# Designing a minibinder for a TusA-related sulfurtransferase

The target is a TusA-related sulfurtransferase from Gammaproteobacteria.

Target sequence: MQHTPTETEITELLDASGLSCPLPLLKAKQALSQMAPGEVLKVIATDAGSVRDFRVYVDNSDHEMVDSFTEGECYIHIIRRGKVMQKGSKSLNA

Starting binder: SSSSSVAEIIEKLVDKIEEAIKEADPGDEEEVYAKIIILIIKALDEVPEDDKEELYEVIQKPMKAVKKILKK

In silico complex, binder last:
Amino acid sequence: MQHTPTETEITELLDASGLSCPLPLLKAKQALSQMAPGEVLKVIATDAGSVRDFRVYVDNSDHEMVDSFTEGECYIHIIRRGKVMQKGSKSLNA
Amino acid sequence: SSSSSVAEIIEKLVDKIEEAIKEADPGDEEEVYAKIIILIIKALDEVPEDDKEELYEVIQKPMKAVKKILKK
Repeated sequence: MQHTPTETEITELLDASGLSCPLPLLKAKQALSQMAPGEVLKVIATDAGSVRDFRVYVDNSDHEMVDSFTEGECYIHIIRRGKVMQKGSKSLNA
Repeated sequence: SSSSSVAEIIEKLVDKIEEAIKEADPGDEEEVYAKIIILIIKALDEVPEDDKEELYEVIQKPMKAVKKILKK
């Protein structure tokens, strides 16, 4: 699959290379929680399973998958932090 | 305020992962994996920051088992 990388400004970088799934996803989730809405996280992973993990996570969140591609032996995931500002609280309304 | 300790949260998570593996029908492995990812994400939200590394460590063995099932 041929892909041209998006020219998106990266706010934070997470180097998850060498980590086995689902750790790249879980660490990315924690990084995103510490970022402001609209900020962009670049994740570098080496486990091919990260593609499925991030798809599942982003589809179940209000984050945006800006881009996802391979670069060399790495799987790159570019994710924009969603707008939800709720921290540590349970949803009172679903 | 939850009365669940970190150990109880992680134990319940592992139990749910193992149950999902046990109840999976042949051919449902990908859907089971997705359900397990969601379970882990939800449990991670309940674990205080200082204790999240324990969750990461504890899930390694059950996730290795899940990945083996996916390869079959």

All structures and binding outcomes here are computed predictions, not experimental measurements.

## Helix 2 and the target's Arg52, Val56 and Lys29

How does A34V + I41A + E53K compare with the starting design, the initial incumbent?

Prediction: The mutant is predicted to be strongly deleterious. In binder helix 2, Ile41 lies against the target's Leu25, Lys29 and Tyr57, whereas alanine reaches only Lys29. Binder position 34 keeps touching target Val56, and position 53 loses a marginal contact. Lost nonpolar packing is a plausible cause, though no substitution is isolated.

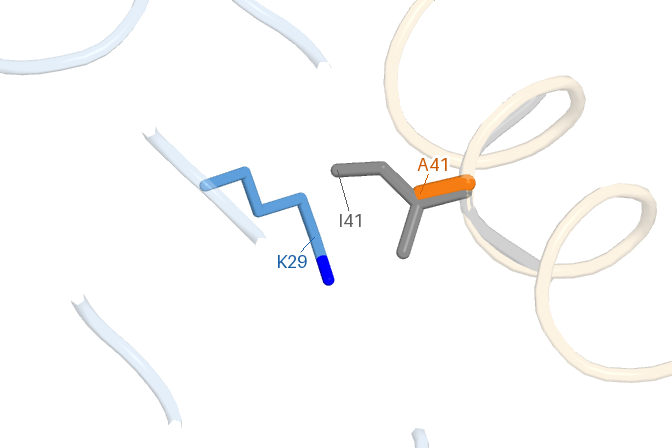
I41A beside target Lys29, with the old binder overlaid on the new pose (old side chain gray, new orange, target residues blue). Here and below, any dashes link polar atoms that lie close in one sampled model; the text follows the consensus of the predictions, so the two can differ.

What does Y33N do in helix 2?

Prediction: It is expected to be deleterious. Binder Tyr33 rests against the target's Arg52 and Asp53 and hydrogen-bonds to Asp53. Asparagine preserves the bond but not the packing, suggesting that nonpolar contact matters more here.

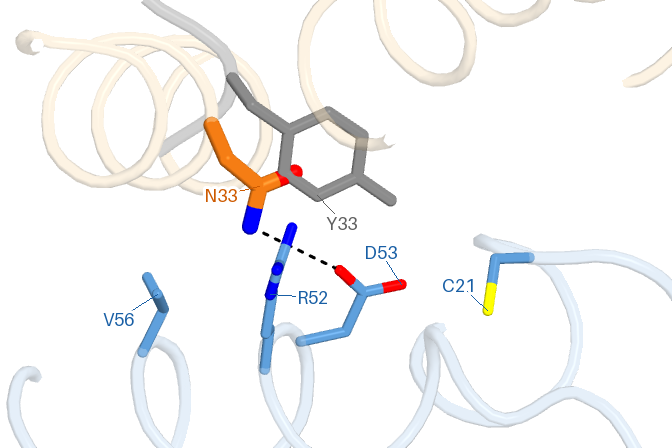
Y33N with target Cys21, Arg52, Asp53 and Val56.

How does L70F in helix 3 fare?

Prediction: The computed effect is neutral, and the incumbent stays. Binder Leu70 only grazes target Arg52, and the larger phenylalanine gets no more purchase.

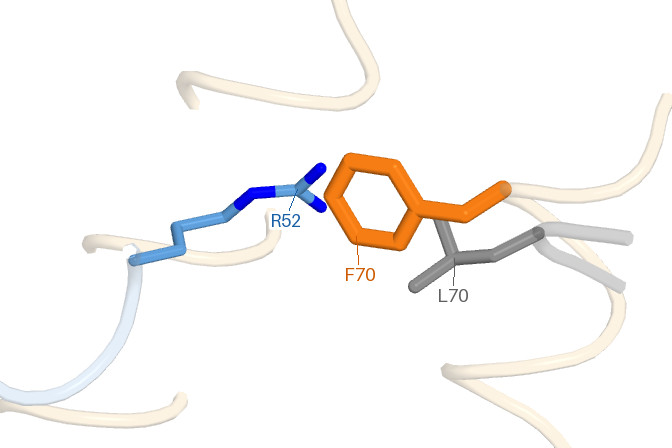
L70F near target Arg52.

What follows from I37V + I41A + D45G?

Prediction: This combination is modelled as strongly deleterious, with no reliable binding pose. In the incumbent, Ile37 touches the target's Pro22 and Val56, Ile41 covers the patch around target Tyr57, and Asp45 forms a salt bridge with target Lys29. Trimming all three probably strips helix 2 of support, and glycine may also loosen the helix.

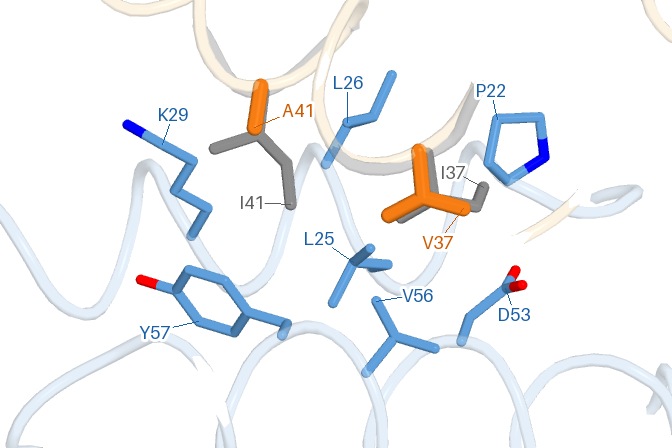
I37V and I41A overlaid on the earlier pose, near target Pro22, Leu25, Lys29, Val56 and Tyr57.

What is the effect of I41Y?

Prediction: It is predicted to be beneficial, and this mutant becomes the incumbent. Binder Tyr41 gives up isoleucine's contact with target Leu25 but keeps target Lys29 and Tyr57. Its larger nonpolar surface may fit well between the lysine's hydrocarbon stem and the aromatic ring, although no new partner explains the gain.

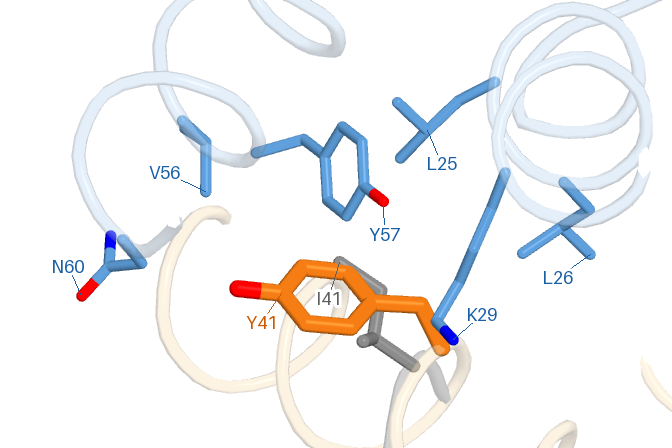
I41Y with target Leu25, Lys29 and Tyr57.

How does I38S + D45E + E49Y compare?

Prediction: The modelled outcome is strongly deleterious, and the binder's placement becomes uncertain. Serine replaces an isoleucine that touches the target's Val56 and Asn60, glutamate lengthens the partner of target Lys29, and tyrosine replaces a helix 3 residue skimming target Gln30. Their separate effects cannot be told apart.

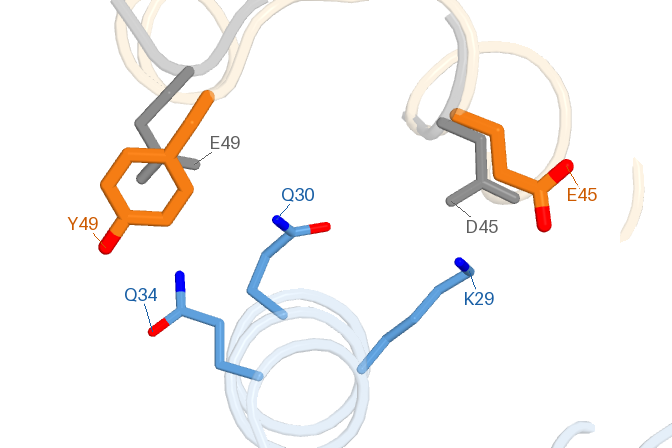
D45E and E49Y overlaid on the earlier pose, with target Lys29, Gln30 and Gln34.

What happens with I38L?

Prediction: It is predicted to be strongly deleterious. Leucine keeps neither of isoleucine's contacts with target Val56 and Asn60, and binder Ala34 and Ile37 also leave Val56. New contacts, including a salt bridge from binder Lys67 to target Asp47, do not compensate. The two side chains are isomers, so shape appears to matter in seating helix 2.

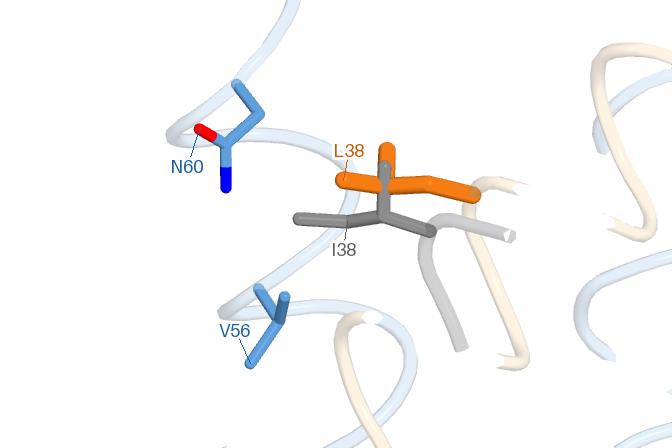
I38L with target Val56 and Asn60.

How does D45P fare?

Prediction: Proline is computed to be strongly deleterious, leaving no dependable pose. It removes the salt bridge to target Lys29 and lacks the backbone NH that helical hydrogen bonding needs. Either the lost charge or a distorted helix 2 could be responsible.

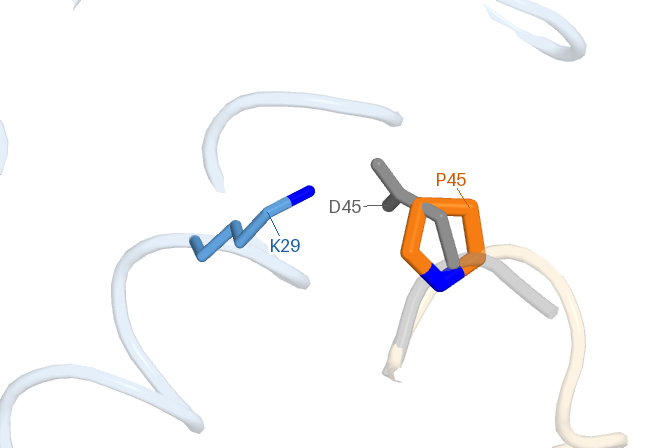
D45P overlaid on the earlier pose, beside target Lys29.

What does I38E do?

Prediction: A strongly deleterious effect is expected. Glutamate finds no lasting partner where isoleucine meets target Val56 and Asn60, and binder Ala34 and Ile37 again come off Val56. A charge suits that nonpolar side chain poorly, but leucine's similar result suggests that losing isoleucine's fit is the shared problem.

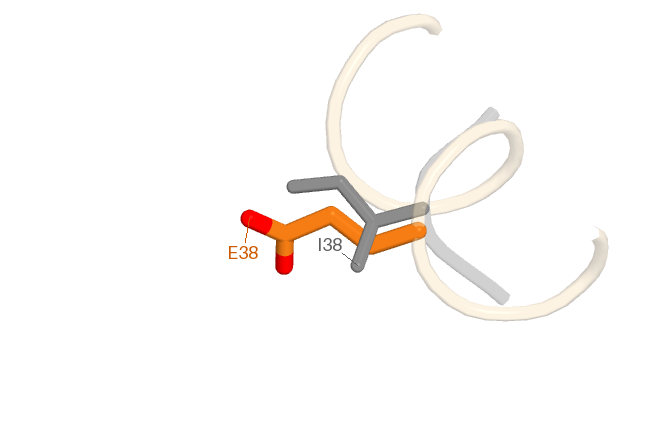
I38E with the old binder overlaid on the new pose, and no target residue near enough to draw.

## Around the target's Leu26 and Asp53

What comes of I10V + E31K + L44Q?

Prediction: Together they are predicted to be beneficial, and all three pass into the new incumbent. In helix 2, Leu44 touches the target's Leu26 and Gln30. Glutamine stays against Leu26 and hydrogen-bonds to its backbone, a plausible source of the gain. Binder positions 10 and 31 make no stable target contact before or after, but indirect contributions remain possible.

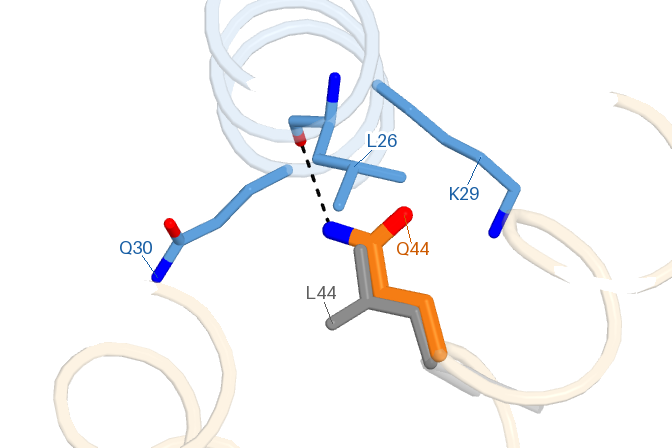
L44Q with target Leu26, Lys29 and Gln30.

How does E11M + I37L + Q60E compare?

Prediction: This mutant is modelled as strongly deleterious. Binder position 11, in helix 1, stays off the interface. Leucine at 37 keeps the target's Asp53 and Val56 and adds Leu25. In helix 3, Gln60 rests on target Leu23, which glutamate hardly reaches. A charge beside that leucine may be costly, but the substitution is not isolated.

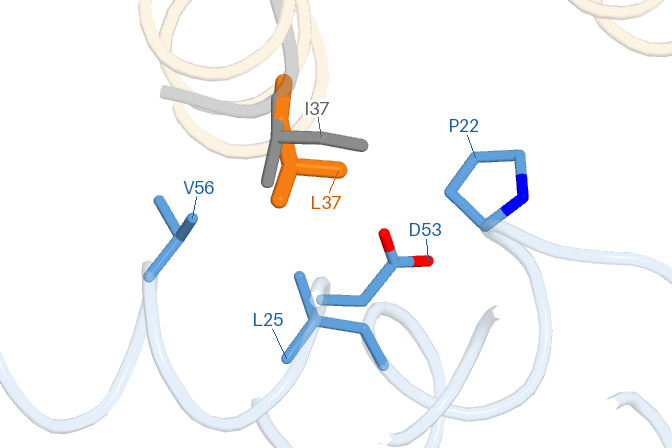
I37L with target Pro22, Leu25, Asp53 and Val56.

What about E11M alone?

Prediction: It is predicted to be neutral and is not kept. Neither side chain engages the target, so the previous loss more likely involves I37L, Q60E or both.

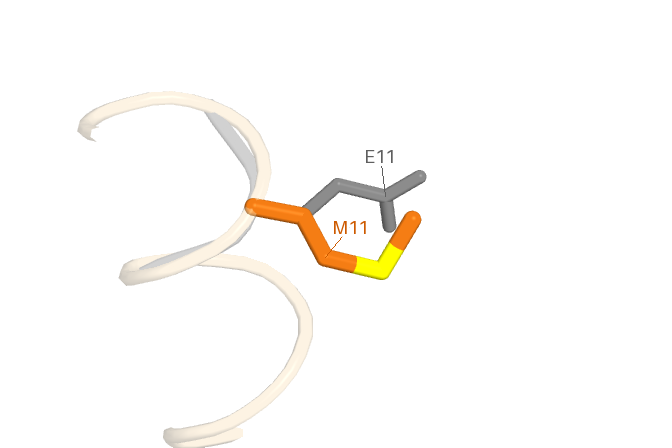
E11M, with no target residue near enough to draw.

How does I38L fare in the present incumbent?

Prediction: Once more, the computed effect is strongly deleterious. Binder position 38 loses target Val56, as do its neighbours Ala34 and Ile37. Extra contacts from binder Tyr41 to target Leu25 and Leu26 do not rescue the apparently shifted helix.

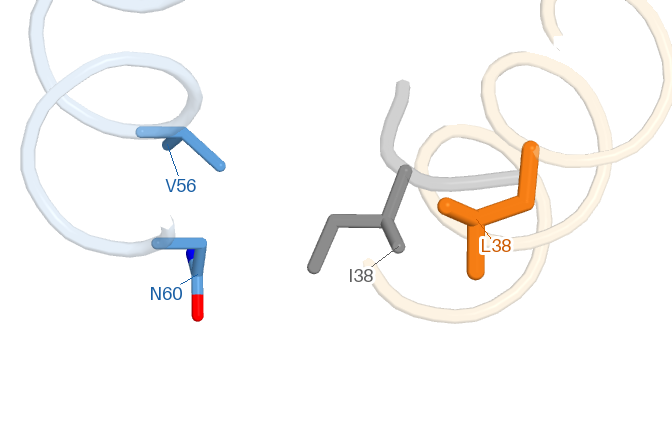
I38L beside target Val56 and Asn60.

What is the effect of Y33V?

Prediction: Valine is expected to be neutral, so Tyr33 stays. It still touches target Arg52 but loses the packing and hydrogen bond to target Asp53. Binder Glu30 also loses its salt bridge to Arg52. Set beside asparagine's result in an earlier background, this suggests that nonpolar contact with Arg52 matters more than either polar interaction.

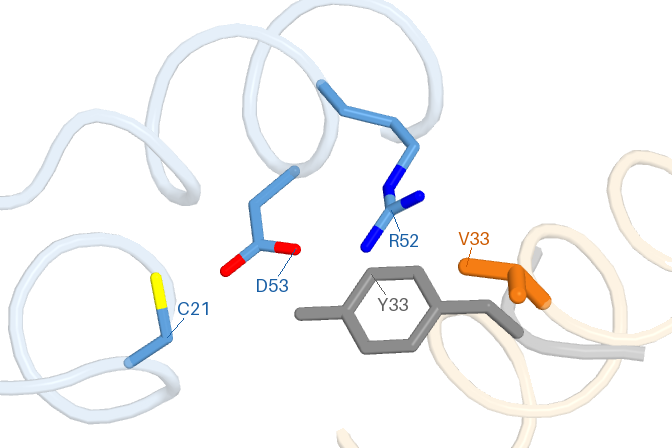
Y33V with target Cys21, Arg52 and Asp53.

What follows from A7E + I37L + Y41L?

Prediction: The combination is modelled as neutral, leaving the incumbent in place. Binder position 7 remains away from the target. Both leucines keep their predecessors' target partners (Asp53 and Val56 for position 37, Lys29 and Tyr57 for 41) and add Leu25. Tolerance of I37L here casts more suspicion on Q60E, though the accompanying substitutions differ.

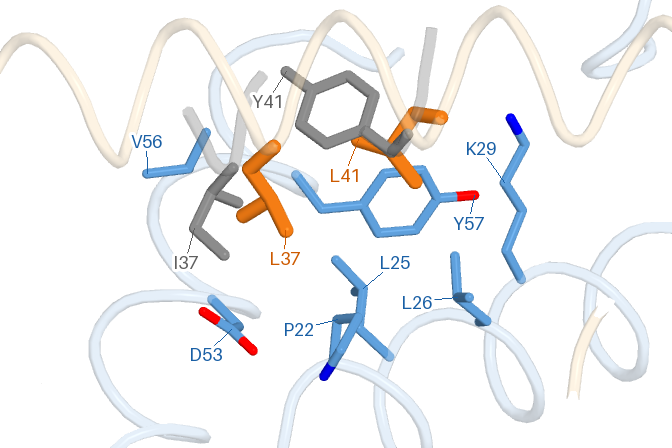
Y41L and I37L with target Leu25, Lys29, Asp53, Val56 and Tyr57.

## The target's Cys21 loop and Lys29 region

How does Y56L + M63Y + K67E in helix 3 fare?

Prediction: It is predicted to be deleterious. Binder Tyr56 spans the target's Leu23, Leu26, Lys27 and Gln30, hydrogen-bonding to Gln30 and the Leu26 backbone. Leucine loses Gln30 and both bonds. Tyrosine at 63 keeps target Pro22 and adds Cys21, while glutamate at 67 abandons lysine's packing and hydrogen bond at Cys21. Either loss could contribute.

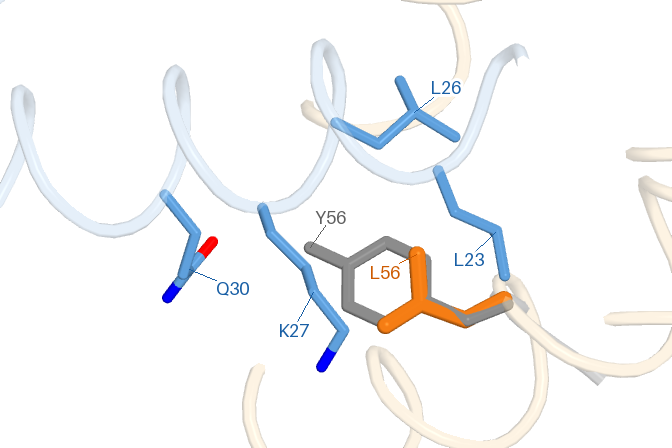
Y56L with target Leu23, Leu26, Lys27 and Gln30.

What does Y41L do alone?

Prediction: The computed result is neutral, and Tyr41 remains. Leucine keeps the target's Lys29 and Tyr57 and adds Leu25 and Leu92, though a backbone hydrogen bond to Lys29 disappears. This binder position seems to need nonpolar bulk without requiring a ring.

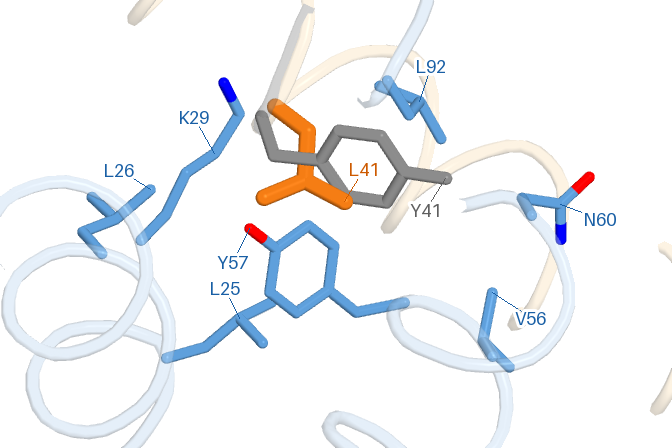
Y41L with target Leu25, Lys29, Tyr57 and Leu92.

How does I38Y + Y41Q + E49N compare?

Prediction: These are expected to be strongly deleterious together. Tyrosine at 38 loses target Val56. Glutamine at 41 hydrogen-bonds to target Lys29 but leaves Tyr57. Asparagine at 49 gives up glutamate's hydrogen bonds to target Gln30 and Gln34. Replacing binder Ile38 could suffice, judging from earlier mutants, but all three lose contacts.

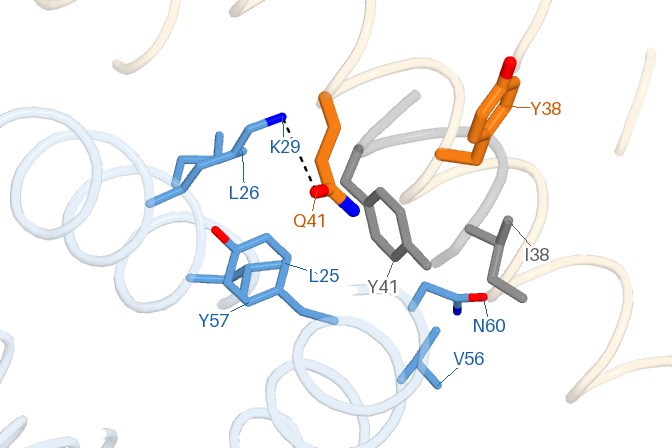
Y41Q and I38Y near target Lys29, Val56, Tyr57 and Asn60.

What happens with K67M?

Prediction: Methionine is modelled as neutral and is not adopted. It lies against target Cys21 as lysine does, without the hydrogen bond to that residue's backbone. A long hydrocarbon-rich side chain appears sufficient here.

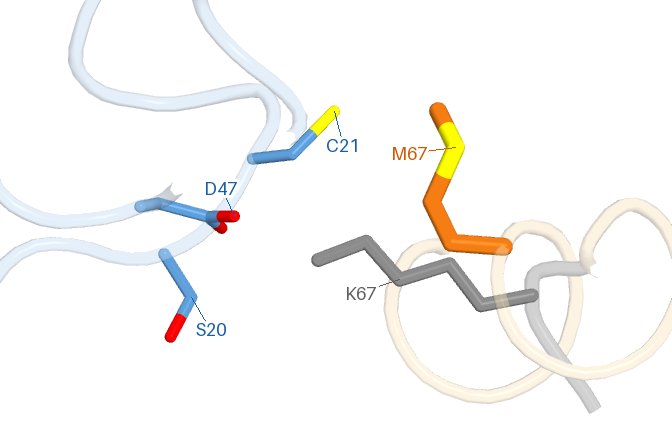
K67M with target Ser20, Cys21 and Asp47.

## What this target wants from a binder

The best design carries I10V + E31K + I41Y + L44Q. It is predicted to be far better than the start, with a confidently modelled interface.

Final binder: SSSSSVAEIVEKLVDKIEEAIKEADPGDEEKVYAKIIILIYKAQDEVPEDDKEELYEVIQKPMKAVKKILKK

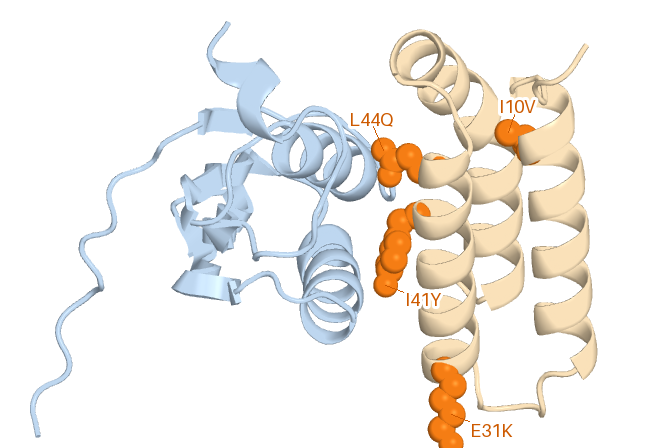
The final complex, with the target pale blue, the binder pale orange and side chains that differ from the start as orange spheres.

The predictions favor a well-seated helix 2. Binder Ile38, beside target Val56, tolerates none of the replacements tried, even leucine. Position 41 favors tyrosine or leucine against target Lys29 and Tyr57, and position 33 favors tyrosine or valine against target Arg52. Position 37 is best kept bulky and nonpolar. Gln44 reaches the target's Leu26 backbone and Asp45 pairs with target Lys29, although neither bond's value is isolated.

On helix 3, the predictions favor keeping Tyr56 across the target's Leu23, Leu26, Lys27 and Gln30, with Gln60 on target Leu23 and Glu49 near target Gln30 and Gln34. That evidence comes from combined substitutions. Binder position 67 accepts lysine or methionine against target Cys21.

The predictions argue against replacing binder Ile38, placing proline at 45 or asparagine at 33, and shrinking several helix 2 side chains at once. Alanine or glutamine at 41 and glutamate at 60 are also suspect, appearing only in combinations predicted to be strongly deleterious.